Scientist: The target is a bacterial N-formylglutamate amidohydrolase: MTTFLFSCEHATCAVPEAHRELFRGAEDEVASTAGWEPGSLNLAQAFSMKFRTPLVHGDVTRLLIDLEQDGDARWSRFSLKLPEATRAKLIERHERPFRTQLAQRIGGDLQRHAAVLHVMIHTSAEIDGRVLLETPPQAPLAESIAAAWRGLLHSAEVDVLHVRGVEPAAAPAHLVREFPAAQYAQLRLTAAQSFFLEGRPWRWETLKKVLLDSLARAVAETDALSAPESPSTAPG

The starting binder is a nanobody of 116 residues: QLQLVESGGGLVQAGGSMRLSCAASGSISGLYMGWHRQAPGKQRELVAAIYLRSTRYDDSVKGRFTISRDNTKNTVYLQMNSLKVEDTAVYYCARSDGFDEEPAYWGQGTQVTVSS

A model of the two together, with the target as the first chain:
């Protein structure tokens, strides 16, 4: 019924050798949460392994090019200084492959499945002790899955909010516009970085396990409610 | 039993500044928060809203008012500069229920009066 796709836009703070000088004196900022989302790749890899799907993830710091954004919002105060031709090469090298891989996987999966659930995996220092599930406006499939997932997480004593009607960032908004909402469910998962920053590593490992197990159940429950009507039995 | 308690209102001369605070009894992390106002004889209107790092302002206050928050104190602020007589209103803090941007909980309000 519904298959999975996972992405992790801000997976790393890596700086390509060609652009190391751009960040001279700001190496600590690039390594900080300004440059990436610590823990997000670790979490995304756990989802990819559990559900046996490849992970599409970012390969450079968002301070060089932000894979969630379009237009001038792609560029930080550092990369905005680069010549236009250099920024065009960054789009071709990092953004285009990321977007193309996602769109091609969704299109391919929809040839064999009724729906694709795309979970974008993030962490944030802006929330504390909490998990957010964000769904776009007018997205009933995504909302049904997120509501079921939230219910299971709440029952496991995870402090979780399902925030509906959230306009996606510019880049994922392209996918929402390209694919019908009945076939493509987009969900942004954000885990608070406090789950691993407080010297209690079992909190992070426990959270990951609960997230994985509850998602599997949430999709199974939602698929069961959407199961097609039994075909009529022909006489004889 | 969520409570939102506004403070900081009062009388201020036109051109002056004032800062409103809204203390919440529970965590505001990850929630839509906002300030609305209601002038005499008018409908309550959105003044400013905040979600994570994203902010939104009514056109009439843009550039003069700033919404911010401190999640460790569960408090939302409205910094009001270059105040005008037409800013006179009761100001209400609002919080979503965590499902969308719609206000679900309201404070009691704090009066702001701007004298000419």
């Amino acid at each position: 019924m519904t298959t999975f796709l996972f992405s992790c836009e801000h997976a790393t703070c890596a700086v390509p050798e060609a652009h190391r000088e751009l960040f001279r004196g700001a190496e600590d900022e690039v390594a900080s949460t300004a440059g990436w989302e610590p823990g997000s790749l670790n979490l995304a890899q756990a989802f990819s392994m559990k559900f046996r799907t490849p992970l599409v993830h970012g390969d450079v710091t968002r301070l060089l090019i932000d894979l969630e954004q379009d237009g001038d919002a792609r560029w930080s105060r550092f990369s905005l200084k680069l010549p236009e031709a250099t920024r065009a090469k960054l789009i071709e090298r990092h953004e285009r492959p990321f977007r193309t891989q996602l769109a091609q996987r969704i299109g391919g999966d929809l040839q064999r499945h009724a729906a694709v659930l795309h979970v974008m995996i993030h962490t944030s220092a802006e929330i504390d002790g909490r998990v957010l599930l964000e769904t776009p406006p007018q997205a009933p499939l995504a909302e049904s899955i997120a509501a079921a997932w939230r219910g299971l997480l709440h029952s496991a004593e995870v402090d979780v909010l399902h925030v509906r009607g959230v306009e996606p960032a510019a880049a994922p908004a392209h996918l929402v516009r390209e694919f019908p909402a009945a076939q493509y469910a987009q969900l942004r998962l954000t885990a608070a970085q406090s789950f691993f920053l407080e010297g209690r590593p079992w909190r992070w490992e426990t959270l990951k396990k609960v997230l994985l197990d509850s998602l599997a159940r949430a999709v199974a429950e939602t698929d069961a409610l959407s199961a097609p009507e039994s075909p009529s039995t022909a006489p004889g | 039993q969520l409570q939102l308690v506004e403070s900081g209102g009062g009388l201020v001369q036109a051109g002056g500044s004032m800062r409103l605070s809204c203390a919440a009894s529970g965590s505001i992390s990850g929630l839509y928060m906002g300030w609305h106002r209601q002038a005499p004889g008018k409908q309550r209107e959105l003044v400013a809203a905040i979600y994570l790092r994203s902010t939104r302002y009514d056109d009439s206050v843009k550039g003069r008012f700033t919404i911010s928050r401190d999640n460790t104190k569960n408090t939302v602020y409205l910094q009001m500069n270059s105040l005008k007589v037409e800013d006179t209103a009761v100001y209400y803090c609002a919080r979503s229920d965590g499902f969308d941007e719609e206000p679900a909980y309201w404070g009691q309000g704090t009066q702001v009066t701007v004298s000419s």

How does it sit on the target?

Colleague: All structures and binding effects here are computed, and none is measured. Numbering is sequential along each chain, not an antibody scheme. In CDR1, binder S29 hydrogen-bonds to target D128 and R130, and binder L31 rests on target L161. In CDR2, binder Y51 hydrogen-bonds to target E134 and lies against target V163, binder L52 covers target L132, and binder R53 forms a salt bridge with target E126. Framework N71 bonds to that glutamate's backbone, and F99 in CDR3 pairs backbones with target R164.

Scientist: The first round changes L to D at position 31, R to S at position 53 and D to L at position 100. Is that a better or a worse binder?

Colleague: The old residues meet target L161, E126 and, faintly, R164, respectively. The prediction is a far worse binder, with no reliable pose. Losing a hydrophobic contact and a salt bridge together could explain it, though no single mutation can be blamed. The start remains the baseline.

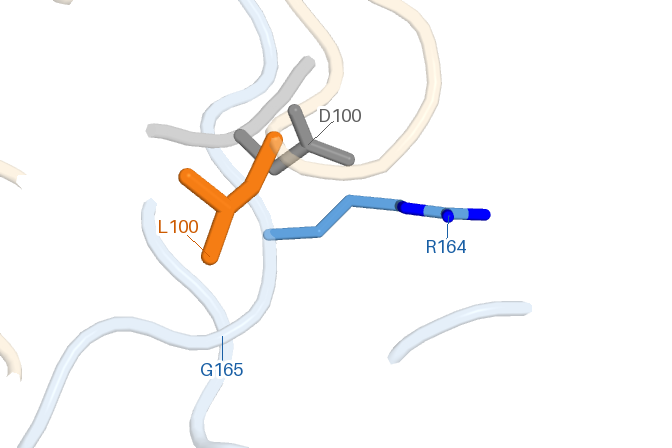
D to L at position 100 is shown near target R164 and G165, with the old side chain gray, the new one orange and target residues blue. Only one of the repeated predictions is pictured each time, with dashes for its possible hydrogen bonds; only those that persist from model to model count as bonds in the text.

Scientist: Does L to R at position 52 bind more tightly or more loosely?

Colleague: The leucine lies against target L132. The variant is predicted to bind far more tightly and becomes the baseline. Arginine keeps that contact and adds a salt bridge to target E134, despite the positive target R188 nearby. Its long stem probably stands in for leucine while its tip reaches the acid. Elsewhere, the backbones of binder S27 and D97 gain hydrogen bonds to target R130 and R164, respectively. Binder F99 shifts its packing from target R164 to G165, and binder R53 stops packing against target E126 but keeps the salt bridge.

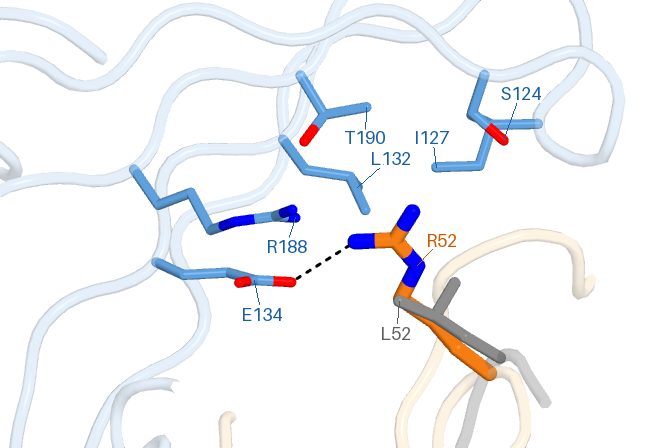
L to R at position 52 is shown with target L132, E134 and R188.

Scientist: Rank E to I at position 101 against the baseline. Which is stronger?

Colleague: The glutamate leans on target R164 and pairs with its charge. The baseline is predicted to be far stronger and stays. The variant cannot be placed with confidence, plausibly because isoleucine offers the arginine no polar partner.

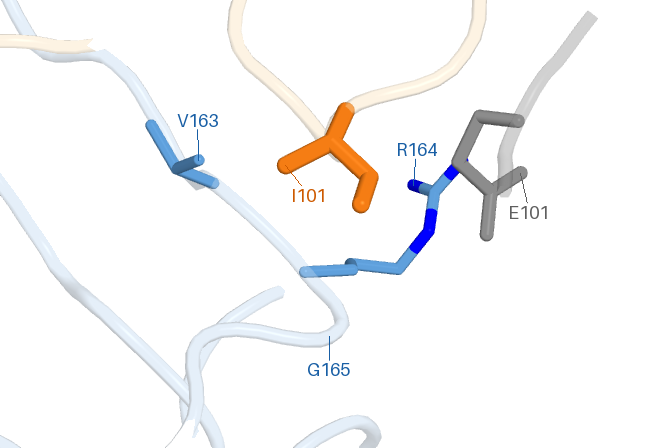
E to I at position 101 is shown with target V163, R164 and G165.

Scientist: What is the verdict on Y to L at position 51, R to K at position 53 and G to S at position 98?

Colleague: The tyrosine hydrogen-bonds to target E134 and touches target V163 and V166, the arginine pairs with target E126, and the glycine grazes target V163 and R164. The verdict is unfavorable: predicted binding falls, and the baseline holds. Leucine keeps the packing without the hydrogen bond. Lysine touches target E126 without a salt bridge and nears the positive target R62. Serine meets target R164, and binder Y32, R52 and F99 gain packing, but this apparently cannot replace the lost polar bonds.

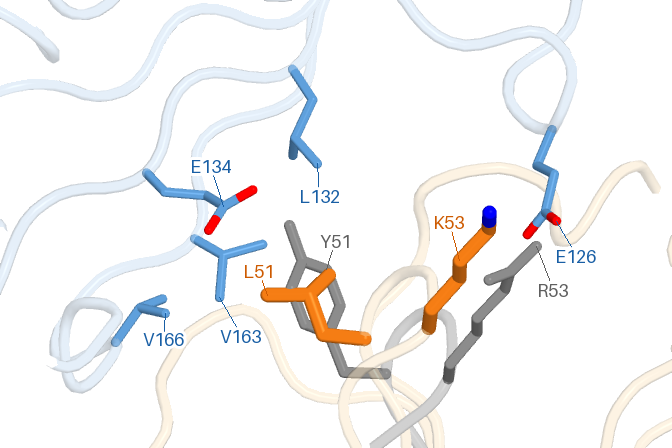
Y to L at position 51 and R to K at position 53 are shown with target E126, E134, V163 and V166.

Scientist: Take L to Y at position 31, Y to F at position 51 and R to L at position 52. Beneficial, detrimental or neutral?

Colleague: The old leucine touches target L161, while the tyrosine and arginine both engage target E134. The set is predicted to be highly detrimental and is dropped. No dependable pose emerges, perhaps because neither phenylalanine nor leucine can bond to that glutamate.

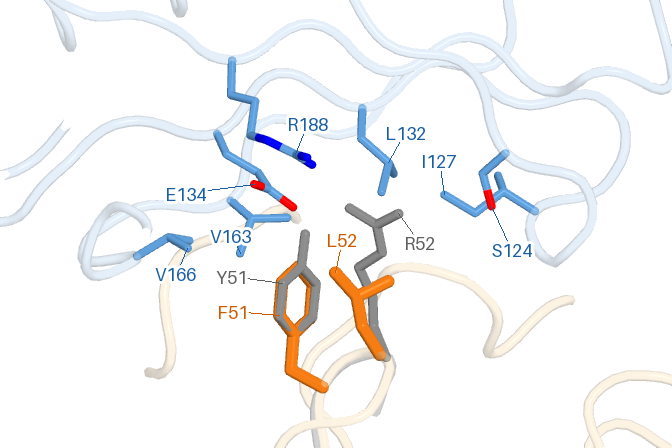
R to L at position 52 and Y to F at position 51 are shown with target L132, E134 and V163.

Scientist: Do L to Y at position 31, Y to H at position 51 and E to S at position 101 make the binder better or worse?

Colleague: The outgoing residues contact target L161, E134 and R164, respectively. The modelled binder is far worse and its placement uncertain, so the baseline stands. Histidine and serine may be too short for the old partners, or tyrosine too bulky at 31. This round cannot separate those possibilities.

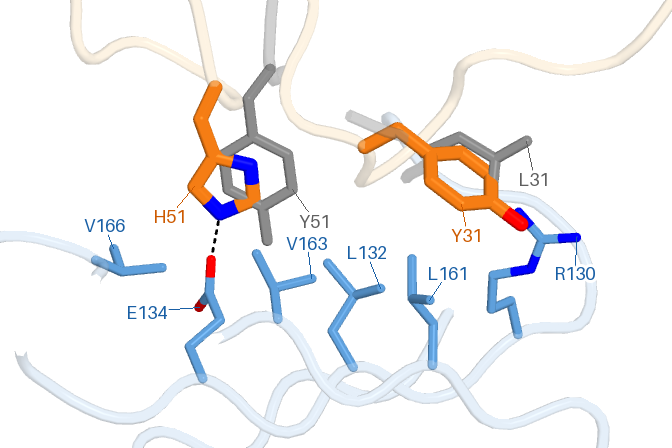
Y to H at position 51 and L to Y at position 31 are shown with target E134, L161 and V163.

Scientist: Is binding tighter or looser with S to I at position 29, R to L at position 52 and G to E at position 98?

Colleague: The serine bonds to target D128 and R130, the arginine spans target L132 and E134, and the glycine skims target V163 and R164. Binding is expected to be much looser, with no trustworthy pose, so nothing carries forward. Undoing the helpful arginine probably contributes, and losing the serine hydroxyl may add to the cost.

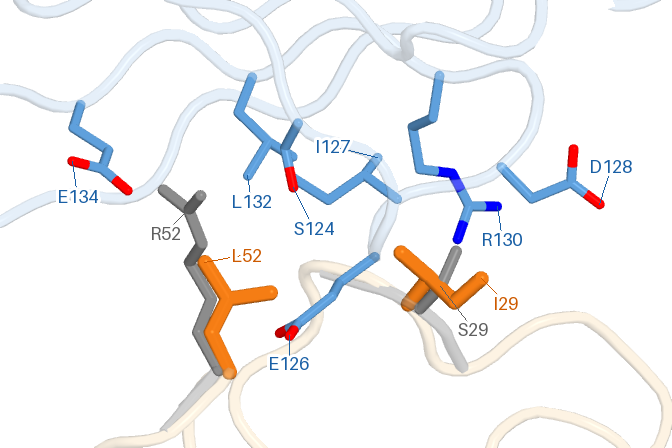
R to L at position 52 and S to I at position 29 are shown with target D128, R130, L132 and E134.

Scientist: Which ranks higher, the baseline or I to L at position 28 with E to Q at position 101?

Colleague: The isoleucine brushes target R130, and the glutamate forms a salt bridge with target R164. The variant is predicted to be stronger and becomes the baseline. Leucine makes the same faint contact, glutamine stays against the arginine without the salt bridge, and binder N71 loses its bond to target E126. These contacts do not explain the gain, but they suggest that 101 needs no negative charge.

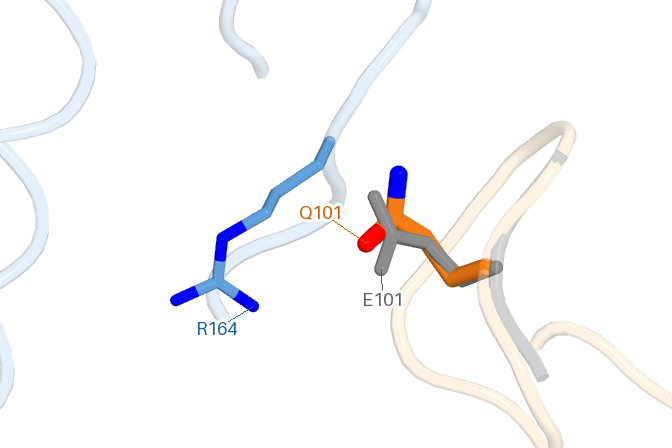
E to Q at position 101 is shown with target R164.

Scientist: What verdict does Q to I at position 101 get?

Colleague: The glutamine rests on target R164. The verdict is unfavorable: computed binding drops sharply, no pose is convincing, and glutamine stays. Isoleucine has now fared badly against both glutamate and glutamine, which suggests a need for a long, flexible side chain with a polar tip.

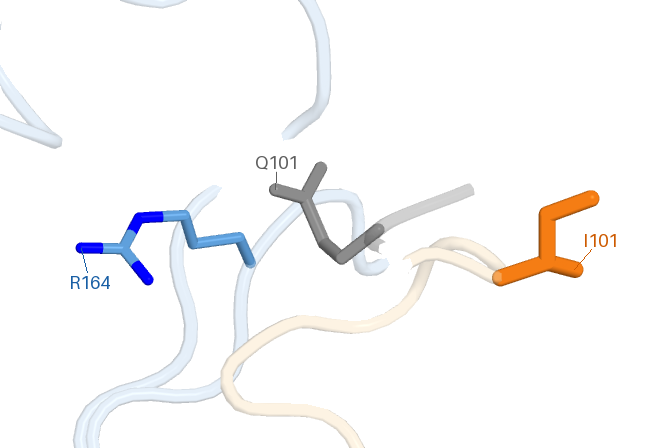
Q to I at position 101 is shown with target R164.

Scientist: Choose a label for L to I at position 28, R to K at position 95 and A to D at position 104.

Colleague: The leucine only just reaches target R130, the arginine grazes target L161, and the alanine has no lasting target contact. The predicted label is beneficial, and all three enter the baseline. The restored isoleucine brushes target R130, while neither lysine nor aspartate holds a contact with the target, so the interface offers no clear explanation.

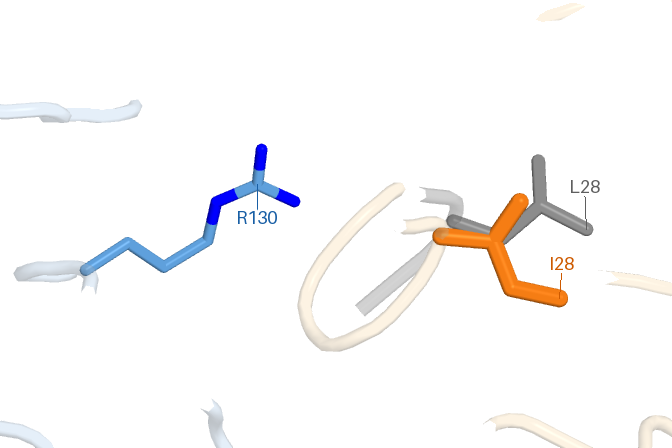
L to I at position 28 is shown with target R130.

Scientist: Is the binder better or worse with D to Q at position 97 and G to S at position 98?

Colleague: The aspartate pairs backbones with target R164, and the glycine lightly touches target V163 and R164. It is predicted to be far worse, so neither mutation is kept. The binder sits differently, with glutamine against target I127 and bonded to target R130, and serine skimming target L161 and V163. The original pair may support the loop shape needed for backbone pairing.

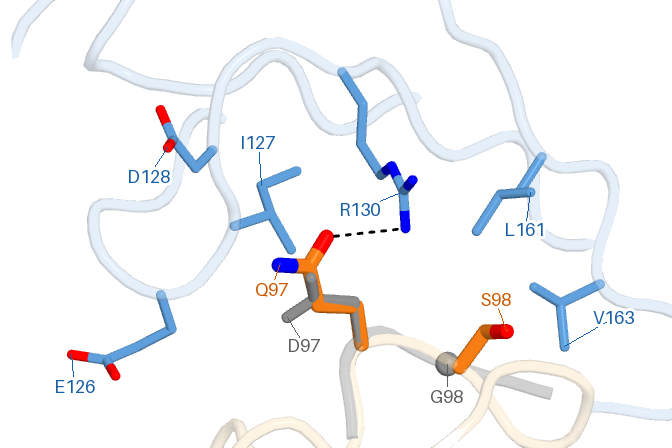
D to Q at position 97 and G to S at position 98 are shown with target I127, R130, L161 and V163.

Scientist: What about S to G at position 29, Y to R at position 51 and D to S at position 97: tighter or looser?

Colleague: The serine hydrogen-bonds to target D128 and R130, the tyrosine to target E134, and the aspartate's backbone to target R164. Modelled binding is far looser, leaving the baseline unchanged. There is no settled pose to interpret, but disturbing all three CDRs at once may remove too much support.

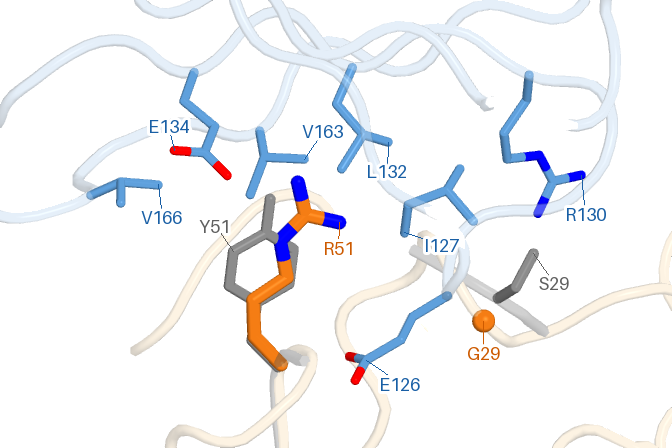
Y to R at position 51 and S to G at position 29 are shown with target R130, E134 and V163.

Scientist: How does S to Q at position 27 with G to D at position 98 rank against the baseline?

Colleague: The serine's backbone bonds to target R130, and the glycine sits at the edge of target V163 and R164. The baseline is predicted to bind far more strongly and is retained. Glutamine lies against target I127 and D128, bonding to the latter's backbone, and aspartate meets target R164. However, binder S29, R53 and D97 lose their bonds to target D128, E126 and R164, respectively. The new contacts seem to displace more useful ones.

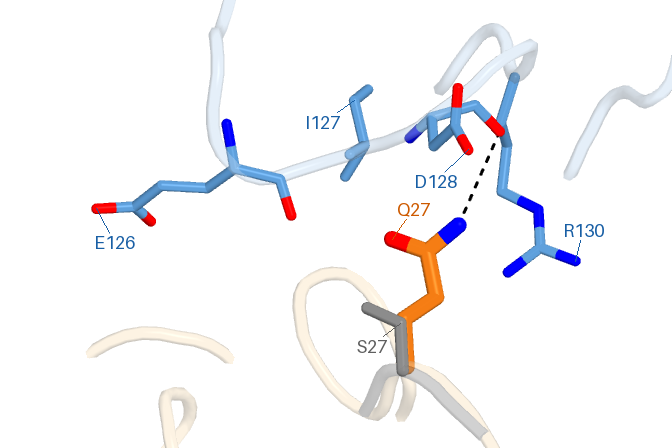
S to Q at position 27 is shown with target I127, D128 and R130.

Scientist: What is the verdict on Y to R at position 51 with D to Q at position 97?

Colleague: The tyrosine engages target E134 and V163, and the aspartate shares a backbone bond with target R164. It is unfavorable: predicted binding falls steeply, and the baseline stays. In an altered pose, arginine forms a salt bridge with target E134 and touches target V166, close to the positive target R188. Glutamine reaches target I127 and R130. The new salt bridge apparently cannot make up for the rearrangement, which either mutation might cause.

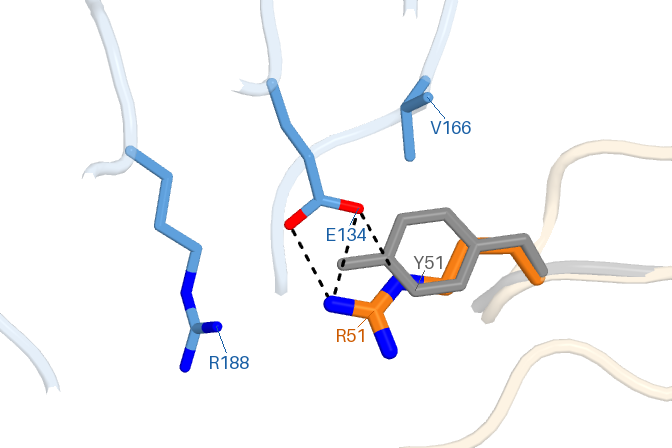
Y to R at position 51 is shown with target E134, V166 and R188.

Scientist: Which design comes out best overall?

Colleague: The baseline from round ten: QLQLVESGGGLVQAGGSMRLSCAASGSISGLYMGWHRQAPGKQRELVAAIYRRSTRYDDSVKGRFTISRDNTKNTVYLQMNSLKVEDTAVYYCAKSDGFDQEPDYWGQGTQVTVSS

It differs from the start by L to R at position 52, R to K at position 95, E to Q at position 101 and A to D at position 104. Its predicted binding is far better than the start's, and its interface is modelled with confidence.

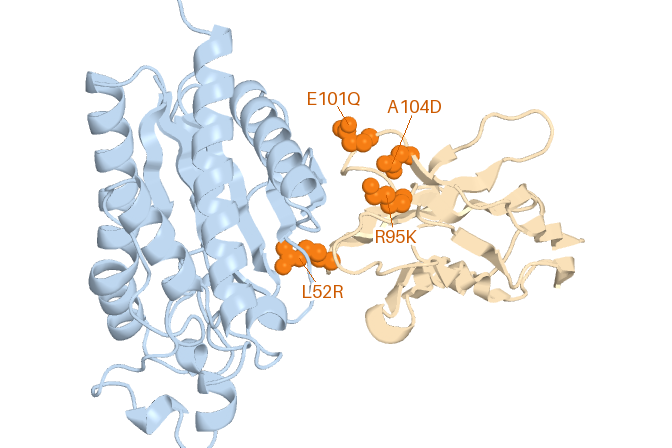
The whole final complex is shown with the target pale blue, the binder pale orange and the side chains that differ from the start as orange spheres.

Scientist: What does this target want from a binder?

Colleague: The predictions most clearly favor arginine at 52, covering target L132 while pairing with target E134, and a long polar residue at 101, where the final glutamine hydrogen-bonds to target R164. Less directly, combined mutations favor keeping tyrosine at 51 for target E134 and V163, arginine at 53 for target E126, leucine at 31 for target L161, and serines at 27 and 29 along the target's D128 to R130 loop. Binder D97 and F99 hold the backbone of target R164, and every variant replacing the glycine between them ranks lower, though always with other mutations present. The predictions disfavor isoleucine at 101, removing the polar partners of target E134, and adding contacts at the expense of the existing backbone hydrogen bonds.